Swapping side chains on a minibinder for a Clostridium FeS cluster biogenesis protein

A phenylalanine sits on a loop of the target, an FeS cluster biogenesis domain-containing protein from Clostridium, and the starting minibinder gathers hydrophobic side chains around its ring. The structures and outcomes that follow come from a structural model: they are plausible predictions that no experiment has checked.

Target sequence: MEITITEKALKYLKKHKPLSIIIYGIPNETSAGCSCGGNAKKYYIPSIQMEFTNKERSQYKEFYCNDYKILISNNIDIEKNDKIIIDLEKIFFSEKLIVSGIKIKMG

Starting binder: GKKYLIFEFEKEKDGDEIFLHVKVYEEDENGKKFLDETTQLLSPGVIVFFLNEGTERLEVFEEDGKLKAELYDEDDNEIEVEIDDKNTLTLEIN

Computed backbone of the complex, before any changes:
Amino acid sequence: MEITITEKALKYLKKHKPLSIIIYGIPNETSAGCSCGGNAKKYYIPSIQMEFTNKERSQYKEFYCNDYKILISNNIDIEKNDKIIIDLEKIFFSEKLIVSGIKIKMG
Amino acid sequence: GKKYLIFEFEKEKDGDEIFLHVKVYEEDENGKKFLDETTQLLSPGVIVFFLNEGTERLEVFEEDGKLKAELYDEDDNEIEVEIDDKNTLTLEIN
């Protein structure tokens, strides 16, 4: 697995100086379970944010990239050949980190 | 007329983690317009929104089971804000 931080994201990180970067899984369920009365399948949508507090996170694995501590949730399925990209996106009222290159495991 | 950003928050627990569902609206004299909806990790952390072209920082966190917010300008001066009893935050924008 390879993690790359884009130049835009790196500049943003240097500006705000977080203690860590956290990649977490947003819990979700398949619509088939909701509509058909069948068993819903739980999956996790990868998301990312900056962390400004130093707290222990037992369900996360630690990685380092460009001297930043990166925490990745155990709920996120990372493959050996995954190329994870941390980038910056401007959303109408704010800027935020985004993460790509993580496959969502359905089921 | 005046414009407002409205943040509506809803907590959701998944295991030992608390997620914050956030809906953002813009309101003026003509009505309320949906802007965005996000889900972010709240516990055990602080959610940070960078507003007004990055000149303002909104921090959202949980204290004693209640959602709290703090808004700071680019010089780290605190601007008084409060999440109401309906988990809604209203900010005046220019």
């Amino acid at each position: 697995m390879e993690i790359t931080i884009t130049e835009k994201a790196l500049k943003y990180l240097k500006k705000h100086k977080p203690l860590s970067i956290i990649i977490y899984g947003i819990p979700n369920e398949t619509s088939a379970g909701c509509s058909c009365g069948g068993n819903a399948k739980k999956y996790y949508i990868p998301s990312i944010q900056m962390e400004f507090t130093n707290k222990e996170r037992s369900q996360y694995k630690e990685f380092y990239c460009n001297d930043y501590k990166i925490l990745i949730s155990n709920n996120i399925d990372i493959e050996k050949n995954d190329k994870i990209i941390i980038d910056l996106e401007k959303i109408f009222f704010s800027e935020k980190l985004i993460v790509s290159g993580i496959k969502i495991k359905m089921g | 007329g005046k414009k407002y950003l409205i943040f509506e928050f809803e907590k959701e627990k998944d295991g030992d983690e608390i997620f914050l569902h956030v809906k953002v609206y813009e309101e003026d004299e003509n009505g309320k317009k949906f802007l965005d909806e996000t889900t972010q990790l709240l516990s055990p952390g602080v959610i940070v929104f960078f507003l007004n072209e990055g000149t303002e920082r909104l921090e959202v966190f949980e204290e004693d089971g209640k959602l709290k917010a703090e808004l700071y300008d680019e010089d780290d001066n605190e601007i008084e804000v409060e999440i109401d009893d309906k988990n809604t935050l209203t900010l005046e924008i220019n």

That phenylalanine is target F93, met by binder L5, F7, V24 and L51. Elsewhere, the 94-residue binder lies against the target strand running from I22 to P27. Each mutant is made from, and compared with, the best design so far, called the reference.

1. I6→V shortens a side chain in the binder's first strand that has no lasting contact with the target. The swap is predicted to be harmless, though no real gain, and the reference stays. Valine makes no contact either, and both residues suit a strand.

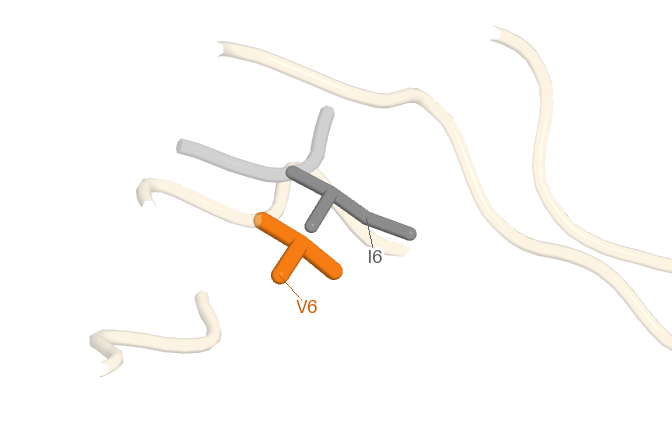
Binder I6→V, with the old side chain gray and the new one orange; target residues, blue in close-ups, are too distant to appear here. Only one of the repeated predictions is pictured each time, with dashes for its possible hydrogen bonds; the description keeps to bonds found in a majority of the models.

2. L41→Y and F50→P come together. Binder L41, in the third strand, rests on target I22 and Y24 and hydrogen-bonds through its backbone to Q49; binder F50, in a loop, lies against target Y12, H16 and M50. The pair is predicted to be very harmful. The model cannot place this mutant reliably, so its contacts are unknown and neither swap can be singled out.

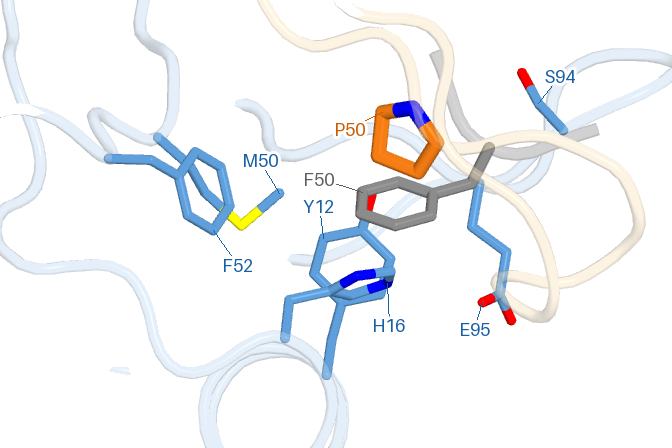
Binder F50→P, with target Y12, H16, M50 and F52.

3. F34→Y and T38→F both alter the third strand, where binder F34 stays clear of the target and T38 only grazes target K96. This mutant is predicted to be helpful and becomes the reference. Binder Y34 remains out of contact, while F38 reaches target F93. Ring-on-ring packing is a plausible reason, although this mutant alone cannot divide the credit.

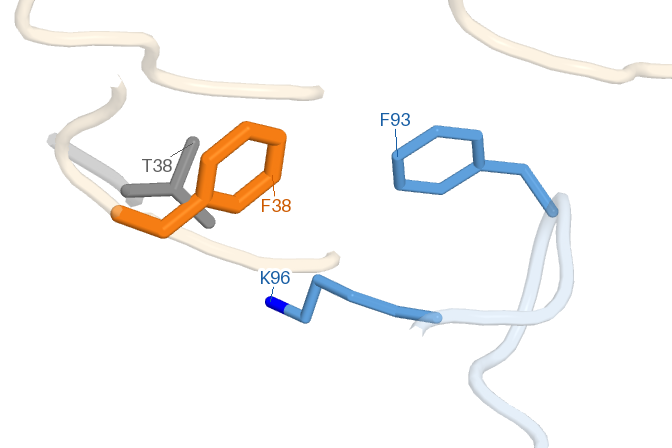
Binder T38→F, with target F93 and K96.

4. L41→K puts a charge in place of the binder leucine that leans on target Y24 and bonds to Q49. The predicted effect is severely harmful. Lysine keeps those contacts and adds a backbone bond to Y24, but lies near the positive target R57, and binder E17 loses target Y60. Charge repulsion may contribute, along with the loss of leucine's shape.

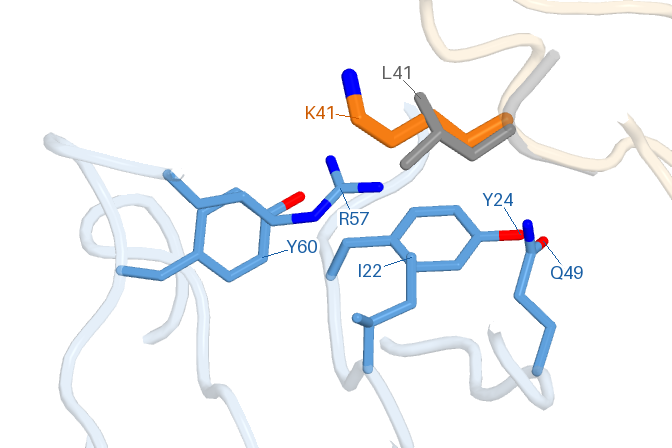
Binder L41→K, with target Y24, Q49, R57 and Y60.

5. F19→P and E26→T change the second strand. Binder F19 covers target Y24, G25 and P27, while E26 has no steady partner. Together they are predicted to be very harmful. Binder T26 finds target F92, but P19 loses the ring's contacts, the binder shifts, and its D14 gives up a salt bridge to target K42. Proline probably both empties the patch and distorts the strand, though it is not tested alone.

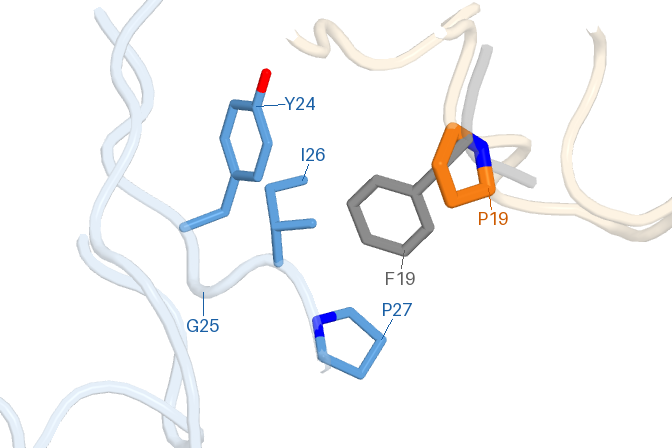
Binder F19→P, with target Y24, G25, I26 and P27.

6. E26→Y gives the same unengaged binder glutamate an aromatic replacement. The prediction is neutral, leaving the reference unchanged. The tyrosine does settle against target F92, so a new contact need not bring a gain.

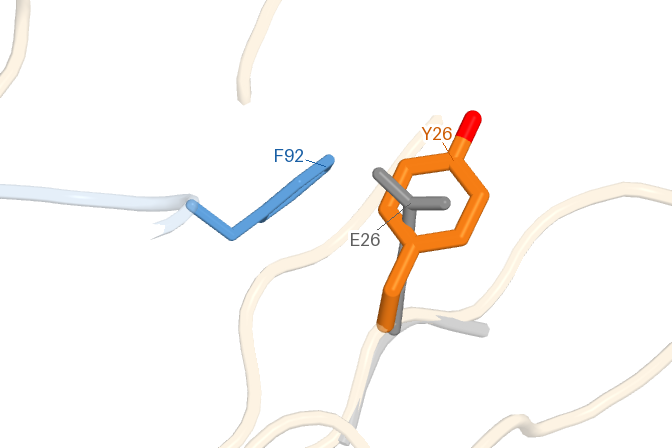
Binder E26→Y, with target F92.

7. E12→F replaces a first-strand glutamate that has no regular contact with the target. This swap is predicted to be helpful, and the mutant takes over as the reference. Binder F12 lies against target P27, which binder D14 and F19 also touch. Aromatic faces pack well on proline rings, which likely explains the gain.

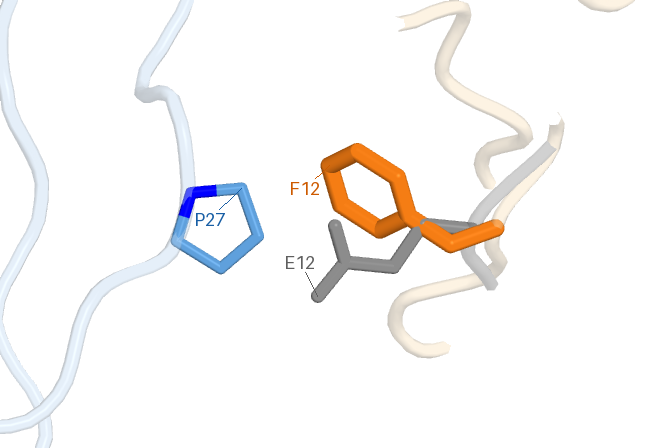
Binder E12→F, with target P27.

8. L41→W enlarges the binder residue on target Y24, and S43→D adds a charge to a binder loop residue that brushes target R57. The combination is predicted to be strongly harmful. Binder W41 spreads over target I22, Y24, R57 and Y60, D43 hardly reaches target K55, and binder E17 stops packing on Y60. The large ring may crowd its neighbors, but the aspartate could share the blame.

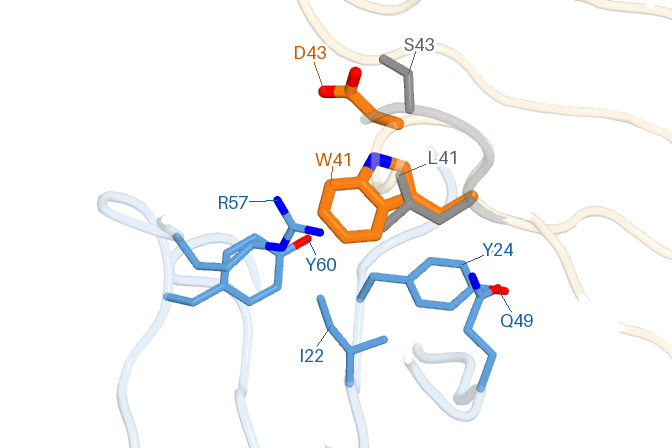
Binder L41→W and S43→D, with target I22, Y24, R57 and Y60.

9. F38→V removes the binder ring that rests on target F93. The swap is predicted to be harmful. Valine makes no lasting contact, and although binder F49 now touches F93, the loss is not made up. This supports a role for F38 in the third mutant's gain, probably through its longer reach.

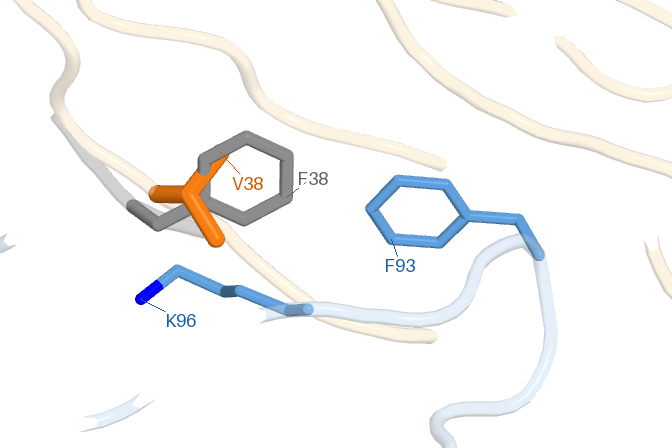
Binder F38→V, with target F93 and K96.

10. L51→Y and E53→D share a binder loop, where L51 touches target F93 and E53 now only skims target K15. The pair is predicted to be helpful, giving a new reference. Binder Y51 lies along target F92, F93 and S94 and hydrogen-bonds to the backbones of F92 and F93, while D53 makes no steady contact. Binder L35 gains contact with F93 as F38 loses it. Tyrosine's mix of packing and polar bonding seems the likelier cause, though the swaps are not separated.

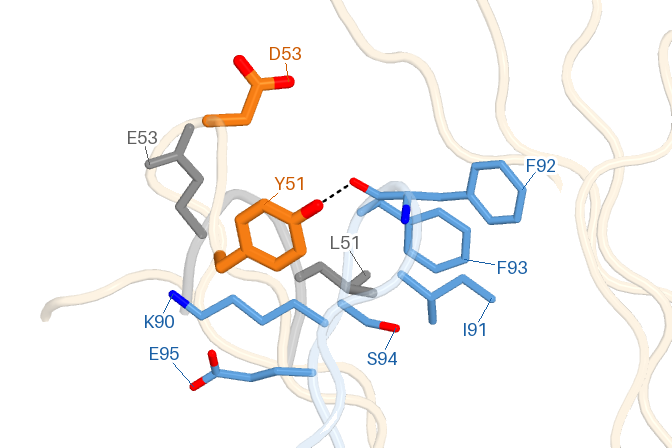
Binder L51→Y and E53→D, with the old binder laid onto the new pose, beside target F92, F93 and S94.

11. L41→F is paired with F49→A. Binder L41 sits on target Y24, with backbone bonds to Y24 and Q49; binder F49, in the fourth strand, contacts target H16, M50 and F52 and bonds backbone to backbone with E95. The result is predicted to be very harmful. Binder F41 adds target I22 and R57 but drops the Y24 bond, and A49 loses its hold entirely. Either a poor fit at 41 or the missing ring could be responsible.

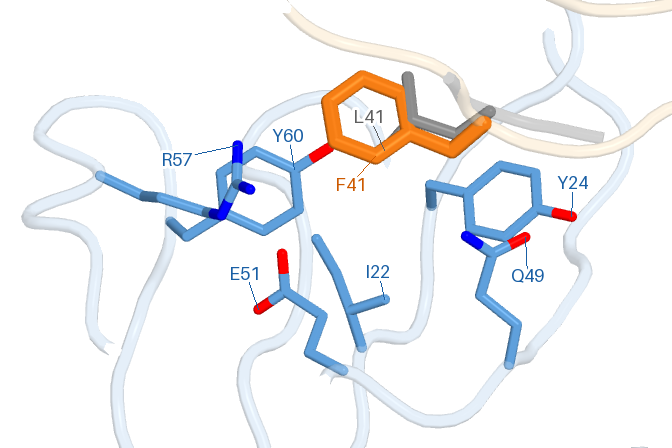
Binder L41→F, with target I22, Y24, Q49 and R57.

12. F19→Y adds a hydroxyl to the binder ring over target Y24, G25 and P27, and F38→L shrinks a binder residue that now just grazes target K96. The model predicts a strongly harmful effect. Binder Y19 trades packing on G25 for a bond to its backbone, L38 scarcely meets target F93, and binder Y51 loses its backbone bond to F93. These modest changes do not clearly explain so large a drop.

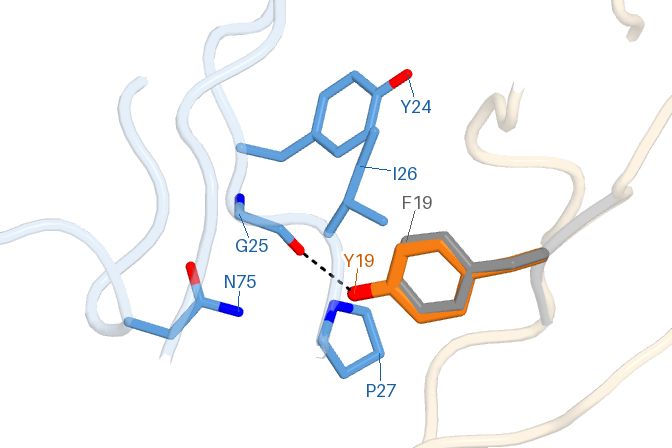
Binder F19→Y, with target Y24, G25 and P27.

13. V48→I lengthens a fourth-strand binder residue in light contact with target F93 and S94. It is predicted to be harmful. Isoleucine packs against target F52, but binder L35 leaves F93, Y51 loses its backbone bond there, and S43 loses its bond to target E51. The extra bulk may nudge the binder away from better contacts.

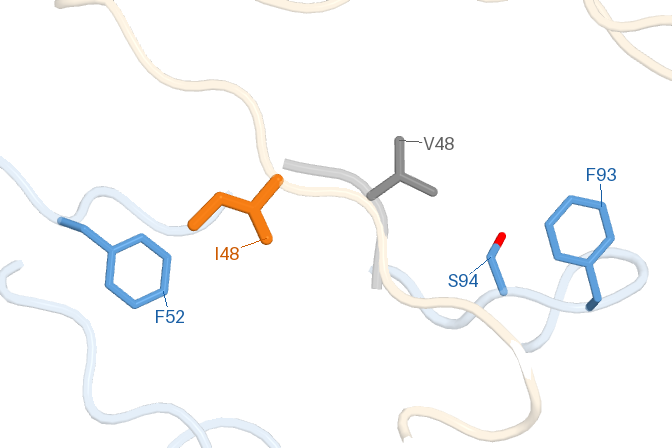
Binder V48→I, with target F52, F93 and S94.

14. F38→M and L41→V alter the third strand, where binder F38 brushes target K96 and L41 holds target Y24 and Q49. Jointly they are predicted to be severely harmful. Binder M38 makes no steady contact; V41 still touches Y24 but loses the backbone bond to it, and binder F19 leaves target G25. Position 41 may need leucine's particular shape, although the swap at 38 clouds that reading.

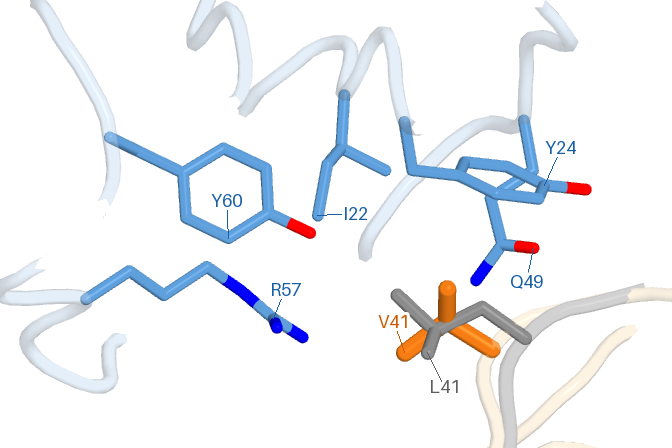
Binder L41→V, with target I22, Y24 and Q49.

15. F49→T and Y51→V replace two binder rings, the first on target H16, M50 and F52, the second along target F92, F93 and S94. This mutant is predicted to be harmful. Both smaller residues make only glancing contact around F93, and the hydrogen bonds from these positions disappear. Lost packing and bonding probably account for the decline, in unknown shares.

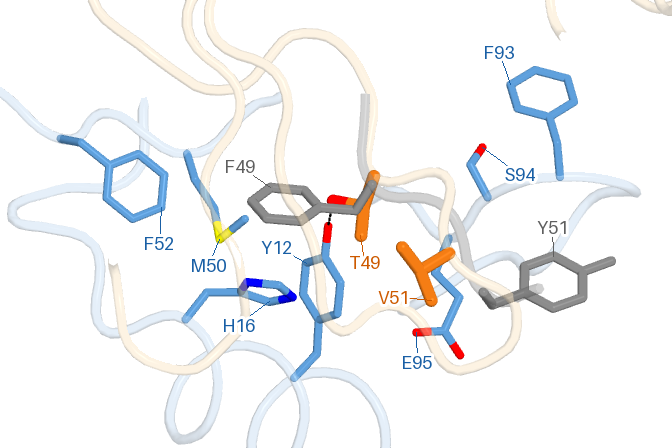
Binder F49→T and Y51→V, with target H16, M50, F52 and F93.

16. F12→M and D36→M place methionines where binder F12 meets target P27 and binder D36, in the third strand, meets target F92. The predicted outcome is very harmful. Binder M36 touches target I91 as well as F92, but M12 loses P27, the binder moves, and its S43 no longer bonds to target E51 and R57. Losing the ring on P27 is a reasonable suspect, though not an isolated one.

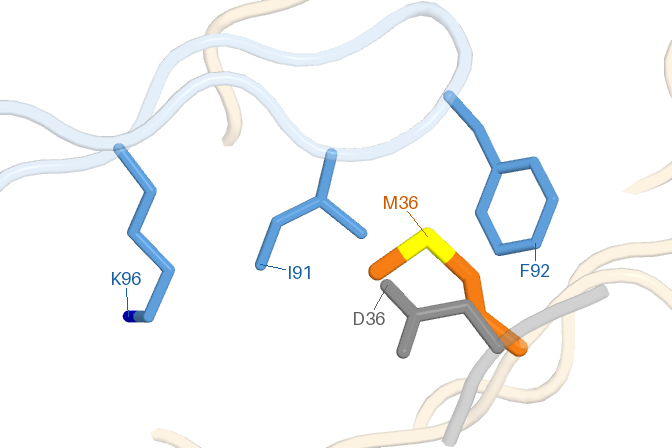
Binder D36→M, with target I91, F92 and K96.

17. E17→R reverses the charge of a second-strand binder residue that packs against and hydrogen-bonds to target Y60. The swap is predicted to be strongly harmful. Arginine bonds instead to target Q59, S73 and N74, the binder shifts, and its S43 loses target E51 and R57. The longer, positive side chain seems to find new partners at the expense of the original fit.

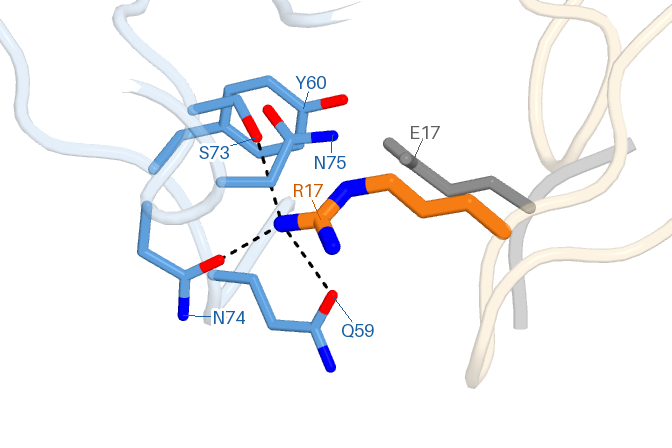
Binder E17→R, with target Q59, Y60, S73 and N74.

The best design overall is the tenth mutant, which carries E12→F, F34→Y, T38→F, L51→Y and E53→D. It is predicted to be a large improvement on the start, with a confidently modelled interface.

Final binder: GKKYLIFEFEKFKDGDEIFLHVKVYEEDENGKKYLDEFTQLLSPGVIVFFYNDGTERLEVFEEDGKLKAELYDEDDNEIEVEIDDKNTLTLEIN

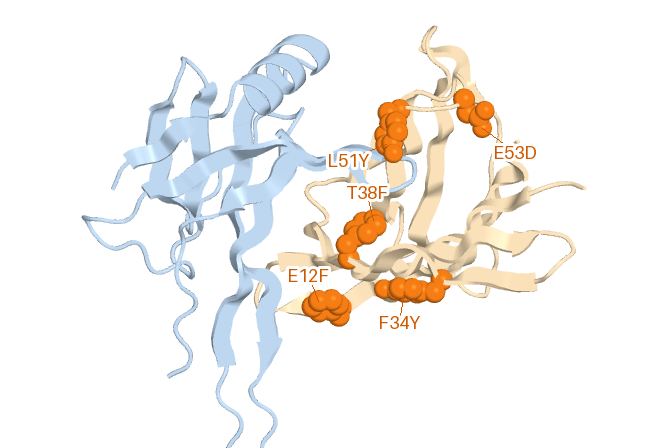
The final complex, with the target pale blue, the binder pale orange and the side chains that differ from the start as orange spheres.

The predictions favor a hydrophobic surround for target F93, supplied by binder L5, F7, V24, L35, F50 and Y51, with the tyrosine also bonding to the loop's backbone. They favor phenylalanine at binder 12 and 19, over target P27 and its strand, and at 49, against target H16, M50 and F52. Binder F38 is also worth keeping, though it ends with little direct contact. Leucine is preferred at binder 41, on target Y24: every mutant that replaces it fares far worse, although only lysine is tested alone. Among the binder's polar residues, E17 suits target Y60, D14 pairs with target K42 and Y44, and S43 with target E51 and R57.

The predictions argue against positive charge at binder 17 or 41, extra bulk at 48, and trading the interface rings for small side chains or proline. They also warn against swaps that win a local contact while disturbing the packing and hydrogen bonds already in place.